# Mutating a minibinder against a DUF4178 protein

A methionine, flexible and oily, sits on a helix between a glutamate one turn before it and a tyrosine one turn after. It belongs to our target, a DUF4178 domain-containing protein from an unclassified Exiguobacterium, possibly shown here as a single domain.

The target sequence: MLTYRPSAGPCLEPQPLLNATLKLIPRDGYVTEMTIRFFEDGTVSRTTAFRHAESRDPWTLPKTKHERFDSEEGMILYQRLLSLNTPTWKKYYRHYDQIMDGTEWNLTIENQQGGRCEYGGDMIFPPEWNETRTLFGLEPLPSNYEYILSD

The starting minibinder, 70 residues long: QSPRRRAEERAERLLRLAESALAFLERSERGRVKMSESQRAQLRRWARILYRKAMAISGASRAEARRAAQ

Predicted complex (target, then binder):
């Protein structure tokens, strides 16, 4: 522990029961990392971090956004996460016949039992991709957007 | 605009959310949605939290109405 004291105070945030992290890694531009944390009391936090791929300063996050949700909105977000039905997803989504240097994505879900599930892809997405985007606070892709949804 | 009506509407929303969690659990039992045992337990826990919050809102609203009637 350098300058950080271990948590123990009554004003500290409770430990999350489950968290989910979506990372979007474009060929150029900003890497986006979004984390949703679900707490025992039903509240949820969502943190979005933006890092320009060419940043040379490893100690400085370029931009972050923090959101807190009460137990009403938290239940909605939790049901959205469960509705993705991620246990049915492939581990990795890509097109073996074509290599396109596009946006990579990674979704990690960690639960209270120590379980960790990782999913990812390269320009190919699960059928629930728009539901995934909106869960993490992104706009859904428009219907005319060219992307490949895996069956 | 009435504070009492707004509280009642919020309590109704919380109850509907708690009920939707029970419907979600039923879908999981039918295999429509895969959930772990810990995910089901968490959903039940949050449904109870919302239910208790709704009851507290309704109870406070009734208590205030009784005081105003004295």
């Amino acid at each position: 522990m350098l300058t950080y004291r271990p948590s123990a105070g009554p004003c500290l945030e409770p430990q999350p029961l489950l968290n989910a992290t979506l990372k979007l890694i474009p060929r150029d531009g900003y890497v986006t990392e979004m984390t949703i944390r679900f707490f025992e009391d039903g509240t949820v936090s969502r943190t979005t971090a933006f890092r320009h791929a060419e940043s040379r300063d490893p100690w400085t996050l370029p931009k972050t956004k923090h959101e807190r949700f009460d137990s009403e909105e938290g239940m909605i977000l939790y049901q959205r996460l469960l509705s993705l039905n991620t246990p049915t997803w492939k581990k990795y989504y890509r097109h073996y016949d074509q290599i396109m240097d596009g946006t990579e994505w990674n979704l990690t879900i960690e639960n209270q039992q120590g379980g960790r599930c990782e999913y990812g892809g390269d320009m190919i997405f699960p059928p629930e991709w728009n539901e995934t985007r909106t869960l993490f606070g992104l706009e859904p892709l428009p219907s005319n957007y060219e992307y490949i949804l895996s069956d | 605009q009435s504070p009492r009506r707004r509280a009642e509407e919020r309590a109704e929303r919380l109850l509907r959310l708690a009920e939707s969690a029970l419907a979600f659990l039923e879908r999981s039992e039918r295999g429509r949605v895969k959930m772990s045992e810990s995910q089901r337990a968490q959903l039940r826990r949050w449904a109870r939290i919302l239910y208790r919050k709704a009851m507290a809102i309704s109870g406070a609203s009734r208590a205030e109405a009784r005081r105003a009637a004295q």

Every structure and effect on binding here is a computer model's prediction, and none has been measured. Each mutant is compared with the incumbent, the best design so far. Mutations are always in the binder, which begins without a reliable placement on the target.

## Valine in place of Ala47

Ala47, in the binder's second helix, has no dependable contacts. How would valine change engagement with the target? Predicted engagement is about the same, so the starting design stays. Val47 only grazes the target's Met75, probably too little to matter.

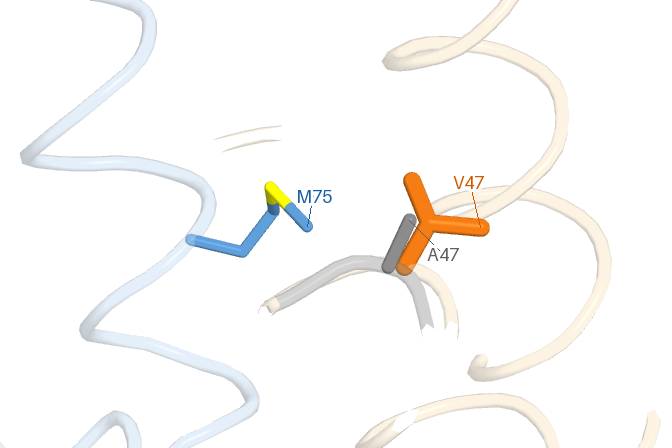
Valine in place of Ala47 near the target's Met75, with the old side chain gray, the new one orange and target residues blue. Each close-up shows one of several predicted models, with close polar atoms joined by dashes; a bond that most other predictions lack is treated as absent in the text.

## Glutamate in place of Arg45

Arg45, on the same helix, has no known partner. Does reversing its charge make a weaker binder? Yes, the prediction is weaker. The mutant also lacks a reliable placement, so contacts cannot say why.

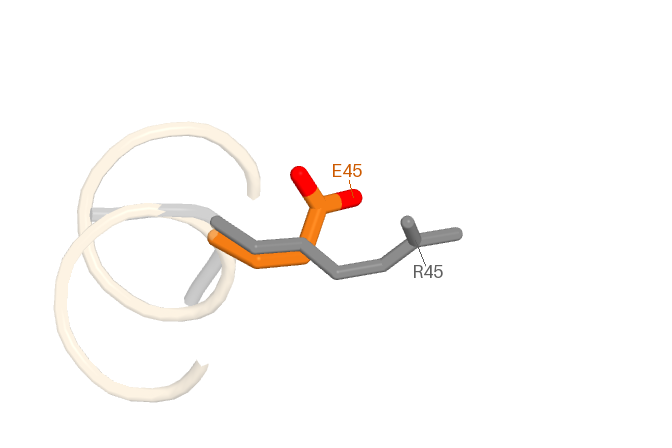
Glutamate in place of Arg45, with no target residue near enough to draw.

## Leucine in place of Lys53

Lys53 lies farther along that helix, also without established contacts. Does oily leucine tend to improve or spoil binding? It tends to spoil predicted binding. The binder's position remains uncertain and the loss unexplained.

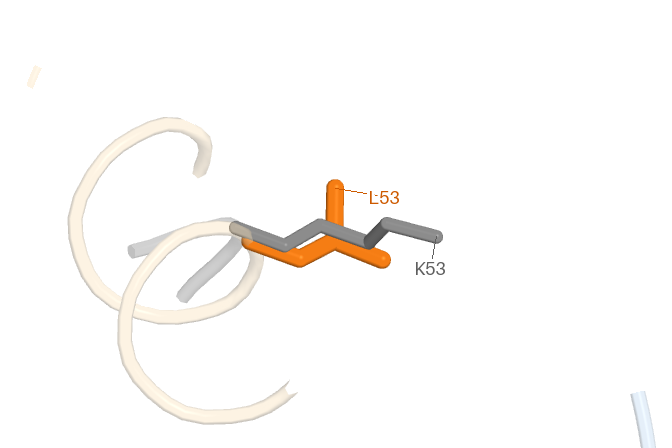
Leucine in place of Lys53, with no target residue within drawing range.

## Lysine in place of Leu17

Assume lysine replaces the binder's Leu17, a first-helix residue with no settled partner. Is binding predicted to drop? Yes, it is. The model still cannot dock the binder convincingly, leaving no contacts to interpret.

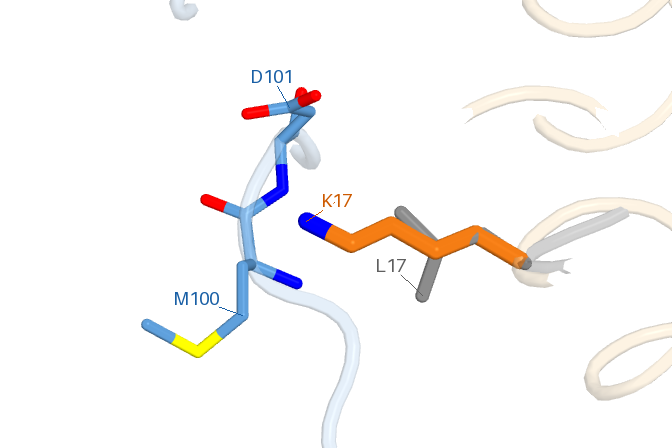
Lysine in place of Leu17, with the target's Met100 and Asp101.

## Arginine in place of Leu50

Leu50, in the second helix, likewise has no trustworthy contacts. How would a long, charged arginine change engagement? It weakens predicted engagement, and no clear binding arrangement emerges to show why. The starting design remains the incumbent.

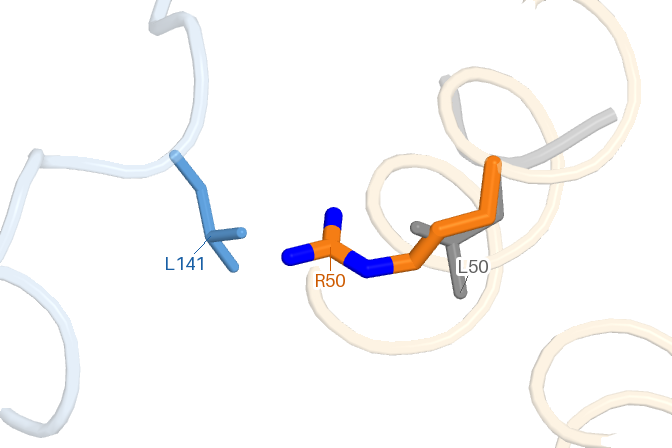
Arginine in place of Leu50, with the target's Leu141.

## Tyrosine in place of Gln42

Gln42 sits early in the second helix, with no defined partner. Is the binder weaker with tyrosine there? No, it is predicted to be far stronger, and this mutant becomes the incumbent.

The binder now has a credible position. Tyr42 rests against the target's Leu17, Glu40, Met75 and Tyr78 and hydrogen-bonds to the backbone of its Phe39. A broad ring tipped with a hydroxyl can cover oily surface while satisfying a polar group, which probably makes it an anchor.

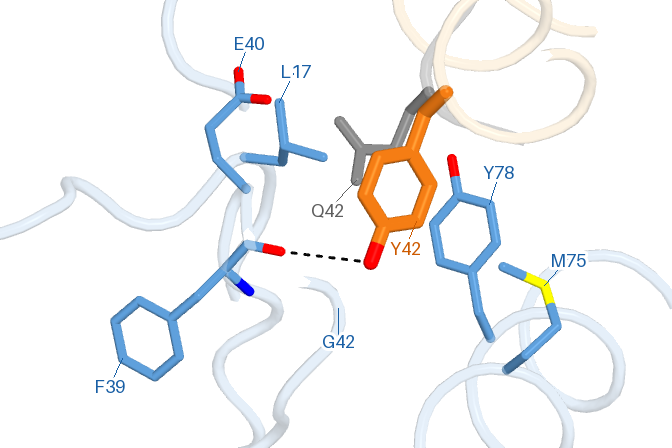
Tyrosine in place of Gln42, among the target's Leu17, Phe39, Glu40, Gly42, Met75 and Tyr78.

## Lysine in place of Leu14, tyrosine in place of Ser38

Leu14, in the first helix, leans on the target's Glu72; Ser38, in the second, brushes the target's Leu17 and Gln113. Do lysine and tyrosine together improve or spoil binding? They spoil predicted binding and are dropped.

Lys14 forms a salt bridge with the target's Glu72, and Tyr38 meets its Glu13 and hydrogen-bonds to its Gln15. However, the binder's Arg10 loses its own bridge to Glu72, and Tyr42 loses its backbone partner. These losses may outweigh the gains, though neither mutation can be blamed alone.

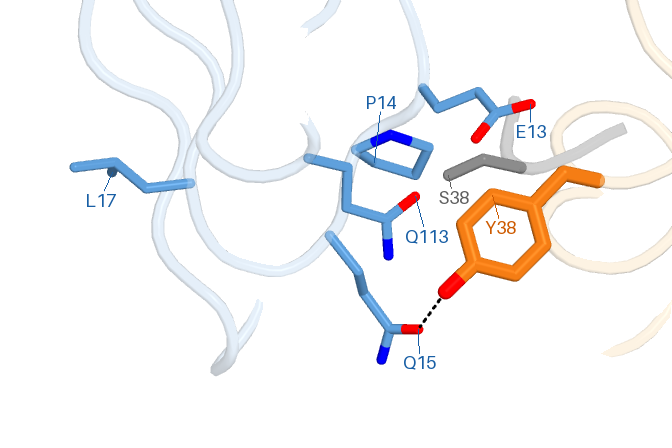
Tyrosine in place of Ser38, with the target's Glu13, Pro14, Gln15, Leu17 and Gln113.

## Methionine in place of Gln39

Gln39, in the second helix, lightly touches the target's Leu18, Tyr78 and Leu82. With methionine there, is binding predicted to drop? Yes, and glutamine stays. Met39 hydrogen-bonds through its backbone to the target's Tyr78 but gains no close packing, and the contacts do not explain the decline.

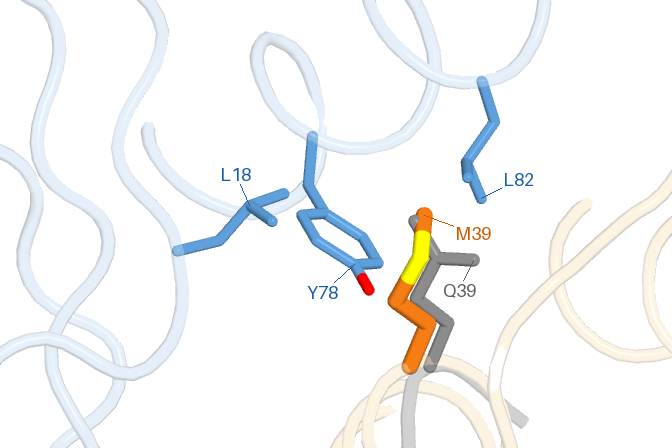
Methionine in place of Gln39, beside the target's Leu18, Tyr78 and Leu82.

## Glutamate in place of Leu43, tyrosine in place of Leu50

In the second helix, Leu43 nestles against the target's Met75, Tyr78 and Leu82, while Leu50 also touches Met75. How would glutamate and tyrosine change engagement? They weaken it greatly in the model, which no longer places the binder reliably. Burying a charge at position 43 is a plausible cause, but the pair cannot be separated.

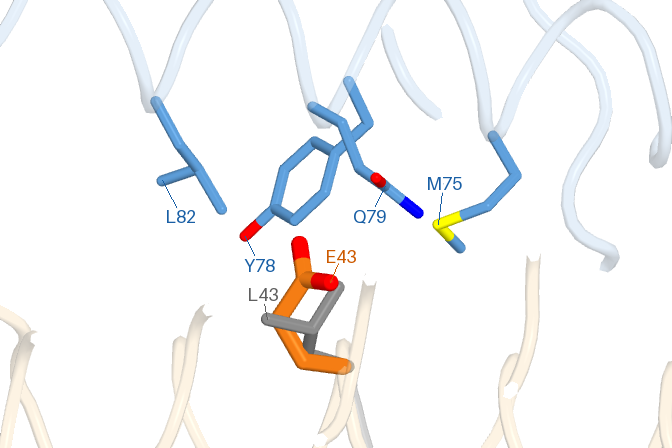
Glutamate in place of Leu43, overlaid on the earlier complex with the target's Met75, Tyr78, Gln79 and Leu82.

## Alanine in place of Leu43

Now Leu43 alone changes, on that same patch of the target. Does little alanine make a weaker binder? Yes, far weaker by prediction, and the docking becomes uncertain again. No charge is added here, so leucine's oily bulk itself seems necessary.

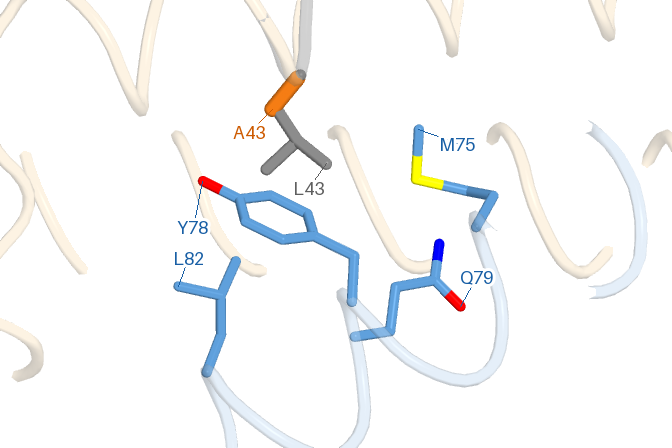
Alanine in place of Leu43, with the target's Met75, Tyr78, Gln79 and Leu82.

## Histidine in place of Leu14

The binder's Leu14 still lies against the target's Glu72. Does histidine improve or spoil binding? It badly spoils predicted binding, and the binder loses its defined position. Both replacements tried here are more polar than leucine, suggesting that nonpolar packing matters even beside an acid, though only histidine is tested alone.

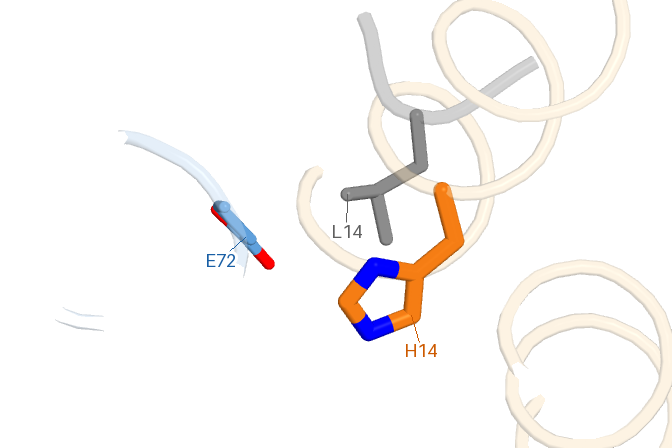
Histidine in place of Leu14, near the target's Glu72.

## Arginine in place of Tyr42

Assume arginine replaces Tyr42, which contacts the target's Leu17, Glu40, Met75, Tyr78 and Phe39 backbone. Is binding predicted to drop? Yes, steeply, with no dependable placement left. Despite the nearby acid, a flexible, charged chain apparently cannot stand in for the ring, and the incumbent stays.

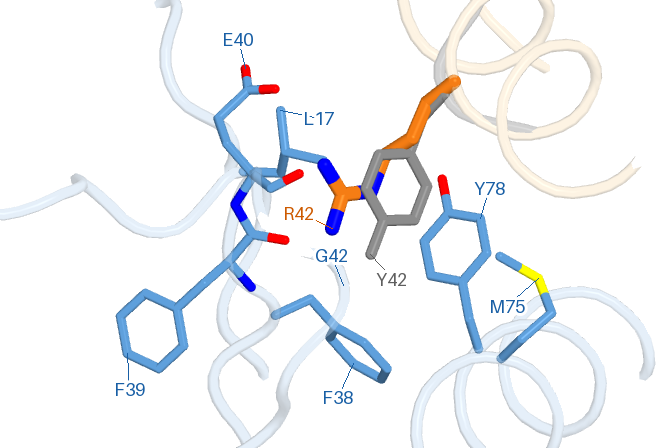
Arginine in place of Tyr42, overlaid on the earlier complex with the target's Leu17, Phe38, Phe39, Glu40, Gly42, Met75 and Tyr78.

## Phenylalanine in place of Leu50

The binder's Leu50 rests on the target's Met75. How would phenylalanine change engagement? It greatly strengthens predicted engagement, and joins Tyr42 in the new incumbent.

Phe50 spreads across the target's Ser71, Glu72 and Met75. The binder's Leu17 trades a backbone hydrogen bond to the target's Gln79 for packing on Glu72, and its Lys34 gains a backbone bond to the target's Asn85. A wider nonpolar face probably covers this helix better. The earlier tyrosine here says little against rings, since it came with the loss of Leu43.

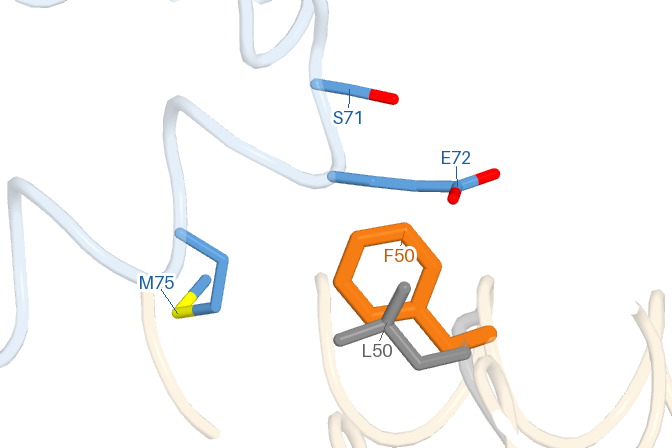
Phenylalanine in place of Leu50, against the target's Ser71, Glu72 and Met75.

## Glutamate in place of Tyr42

In this incumbent, Tyr42 touches the target's Leu17, Met75 and Tyr78 and still bonds to its Phe39 backbone. Does glutamate make a weaker binder? Yes, a far weaker one in the model. Of those partners, Glu42 keeps only Tyr78, and the binder's Phe50 slips off the target's Ser71. Glutamine, arginine and glutamate all trail tyrosine, suggesting that polarity without a ring is insufficient.

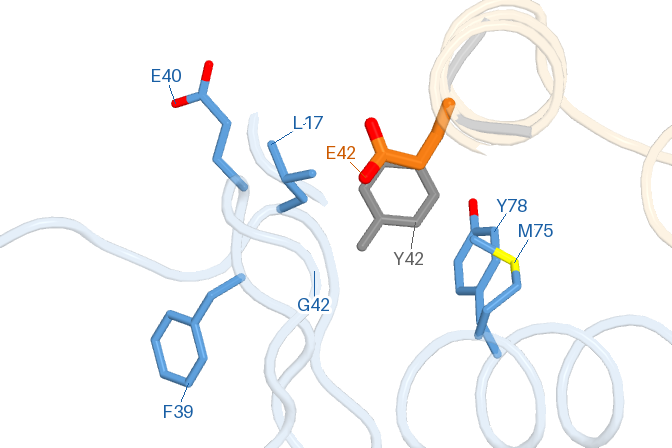
Glutamate in place of Tyr42, among the target's Leu17, Phe39, Glu40, Gly42, Met75 and Tyr78.

## Valine in place of Phe24, isoleucine in place of Lys34

Phe24, in the first helix, covers the target's Gln79, Leu82 and Ser83. Lys34, in the loop between the helices, touches the target's Pro87 and bonds through its backbone to Asn85. Do valine and isoleucine improve or spoil binding? They improve predicted binding, and both enter the incumbent.

Val24 retains only the target's Gln79, while Ile34 keeps the lysine's contacts and adds the target's Pro6. The binder's Arg27 gains a hydrogen bond to the target's Ser83, although Leu43 and Phe50 lose touch with its Met75 and Ser71, respectively. Isoleucine may suit the nonpolar proline rings, or valine may make room for Arg27; the credit belongs to the pair.

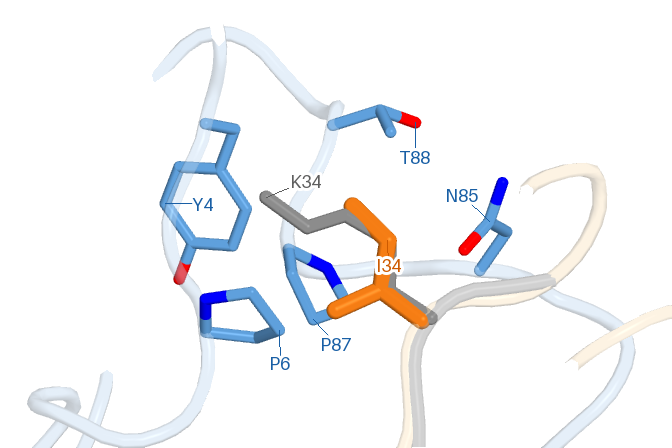
Isoleucine in place of Lys34, with the target's Tyr4, Pro6, Asn85, Pro87 and Thr88.

## Glutamate in place of Ser20, leucine in place of Met35

Ser20, in the first helix, hydrogen-bonds to the target's Gln79, and Met35, in the loop, lies on the target's Leu82. With glutamate and leucine, is binding predicted to drop? No, it stays about level, and the incumbent is kept. Glu20 merely skims Gln79, Leu35 preserves the Leu82 contact, and the binder's Val33 settles against the target's Asn85. Small gains and losses may cancel.

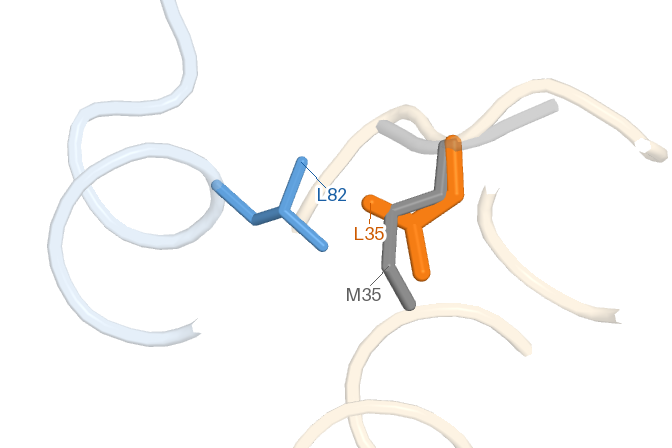
Leucine in place of Met35, beside the target's Leu82.

## Leucine in place of Val33

Val33, also in the loop, just reaches the target's Leu82, Ser83 and Asn85. How would leucine change engagement? Predicted engagement is essentially unchanged, so valine stays. Leu33 fits more closely against the same residues, but extra contact on this partly polar patch seems to be worth little.

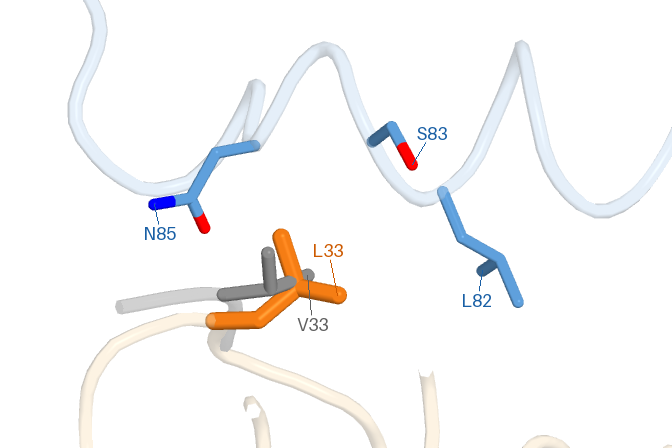
Leucine in place of Val33, with the target's Leu82, Ser83 and Asn85.

## Glycine in place of Ala21, leucine in place of Val33

Ala21, in the first helix, grazes the target's Gln79, while Val33 has the light contacts just described. Do glycine and leucine make a weaker binder? No, the prediction is roughly equivalent, and neither is adopted. Gly21 still grazes Gln79, Leu33 meets the target's Ser83 and Asn85, and the binder's Tyr42 regains the target's Glu40. Since leucine alone is neutral, alanine's methyl group probably contributes little.

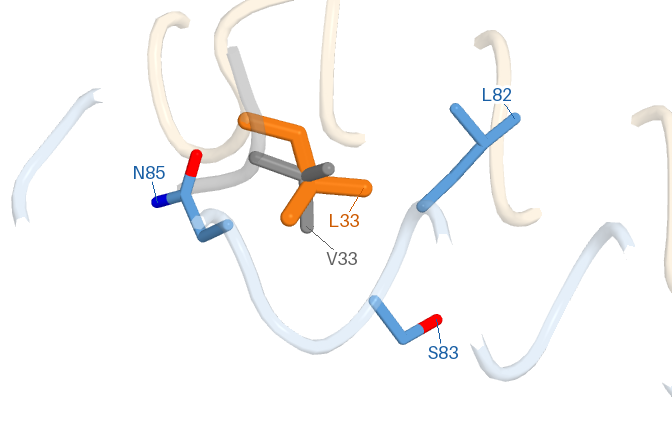
Leucine in place of Val33 in the Gly21 mutant, with the target's Leu82, Ser83 and Asn85.

## Tryptophan in place of Gln39

The binder's Gln39 now sits against the target's Pro16 and Leu82. Does tryptophan improve or spoil binding? It severely spoils predicted binding and is discarded.

Trp39 contacts the target's Leu18 and Leu82 and, like methionine earlier, bonds through its backbone to Tyr78. The binder's Leu43 regains the target's Met75, but Tyr42 loses it. Both oily replacements may shift the helix unfavorably, the bulkier one more so.

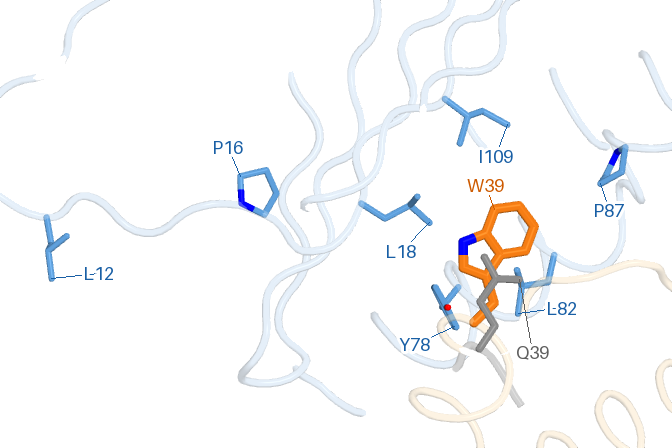
Tryptophan in place of Gln39, among the target's Leu12, Pro16, Leu18, Tyr78, Leu82, Pro87 and Ile109.

## What this target wants

The best design carries Val24, Ile34, Tyr42 and Phe50. It is predicted to bind far better than the start, with a confidently modelled interface.

Its sequence: QSPRRRAEERAERLLRLAESALAVLERSERGRVIMSESQRAYLRRWARIFYRKAMAISGASRAEARRAAQ

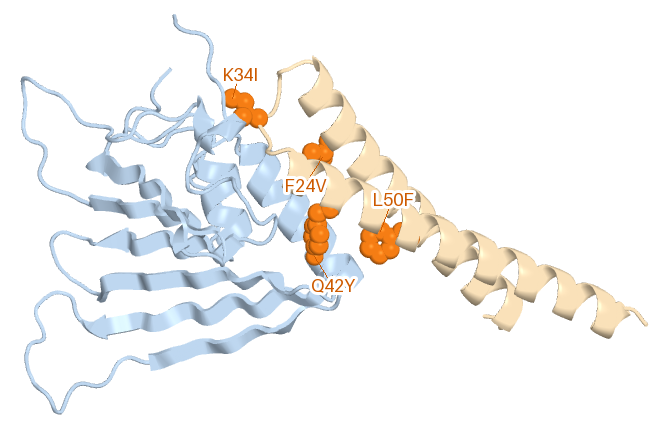
The final complex, with the target pale blue, the binder pale orange and side chains that differ from the start as orange spheres.

The predictions favor an aromatic and oily face on the binder's second helix, laid over the target's Met75, Tyr78 and Leu82. They favor tyrosine at position 42, reaching the target's Phe39 backbone, leucine's bulk at 43, and phenylalanine at 50. The binder's Trp46, never mutated, also lies on Met75.

Around this core, they favor keeping the binder's Leu14, Leu17 and Gln39, and pairing Val24 with Ile34. Polar contacts line the rim, although their individual worth is not established: the binder's Arg10 and Arg13 pair with the target's Glu72, Arg45 with its Glu40, and the loop backbone with its Asn85. Positions 20, 21, 33 and 35 appear to tolerate the changes tried.

The predictions argue against charge at position 42, shrinking Leu43, histidine at 14, and methionine or tryptophan at 39. They also disfavor adding a contact at the expense of those that hold Tyr42 in place.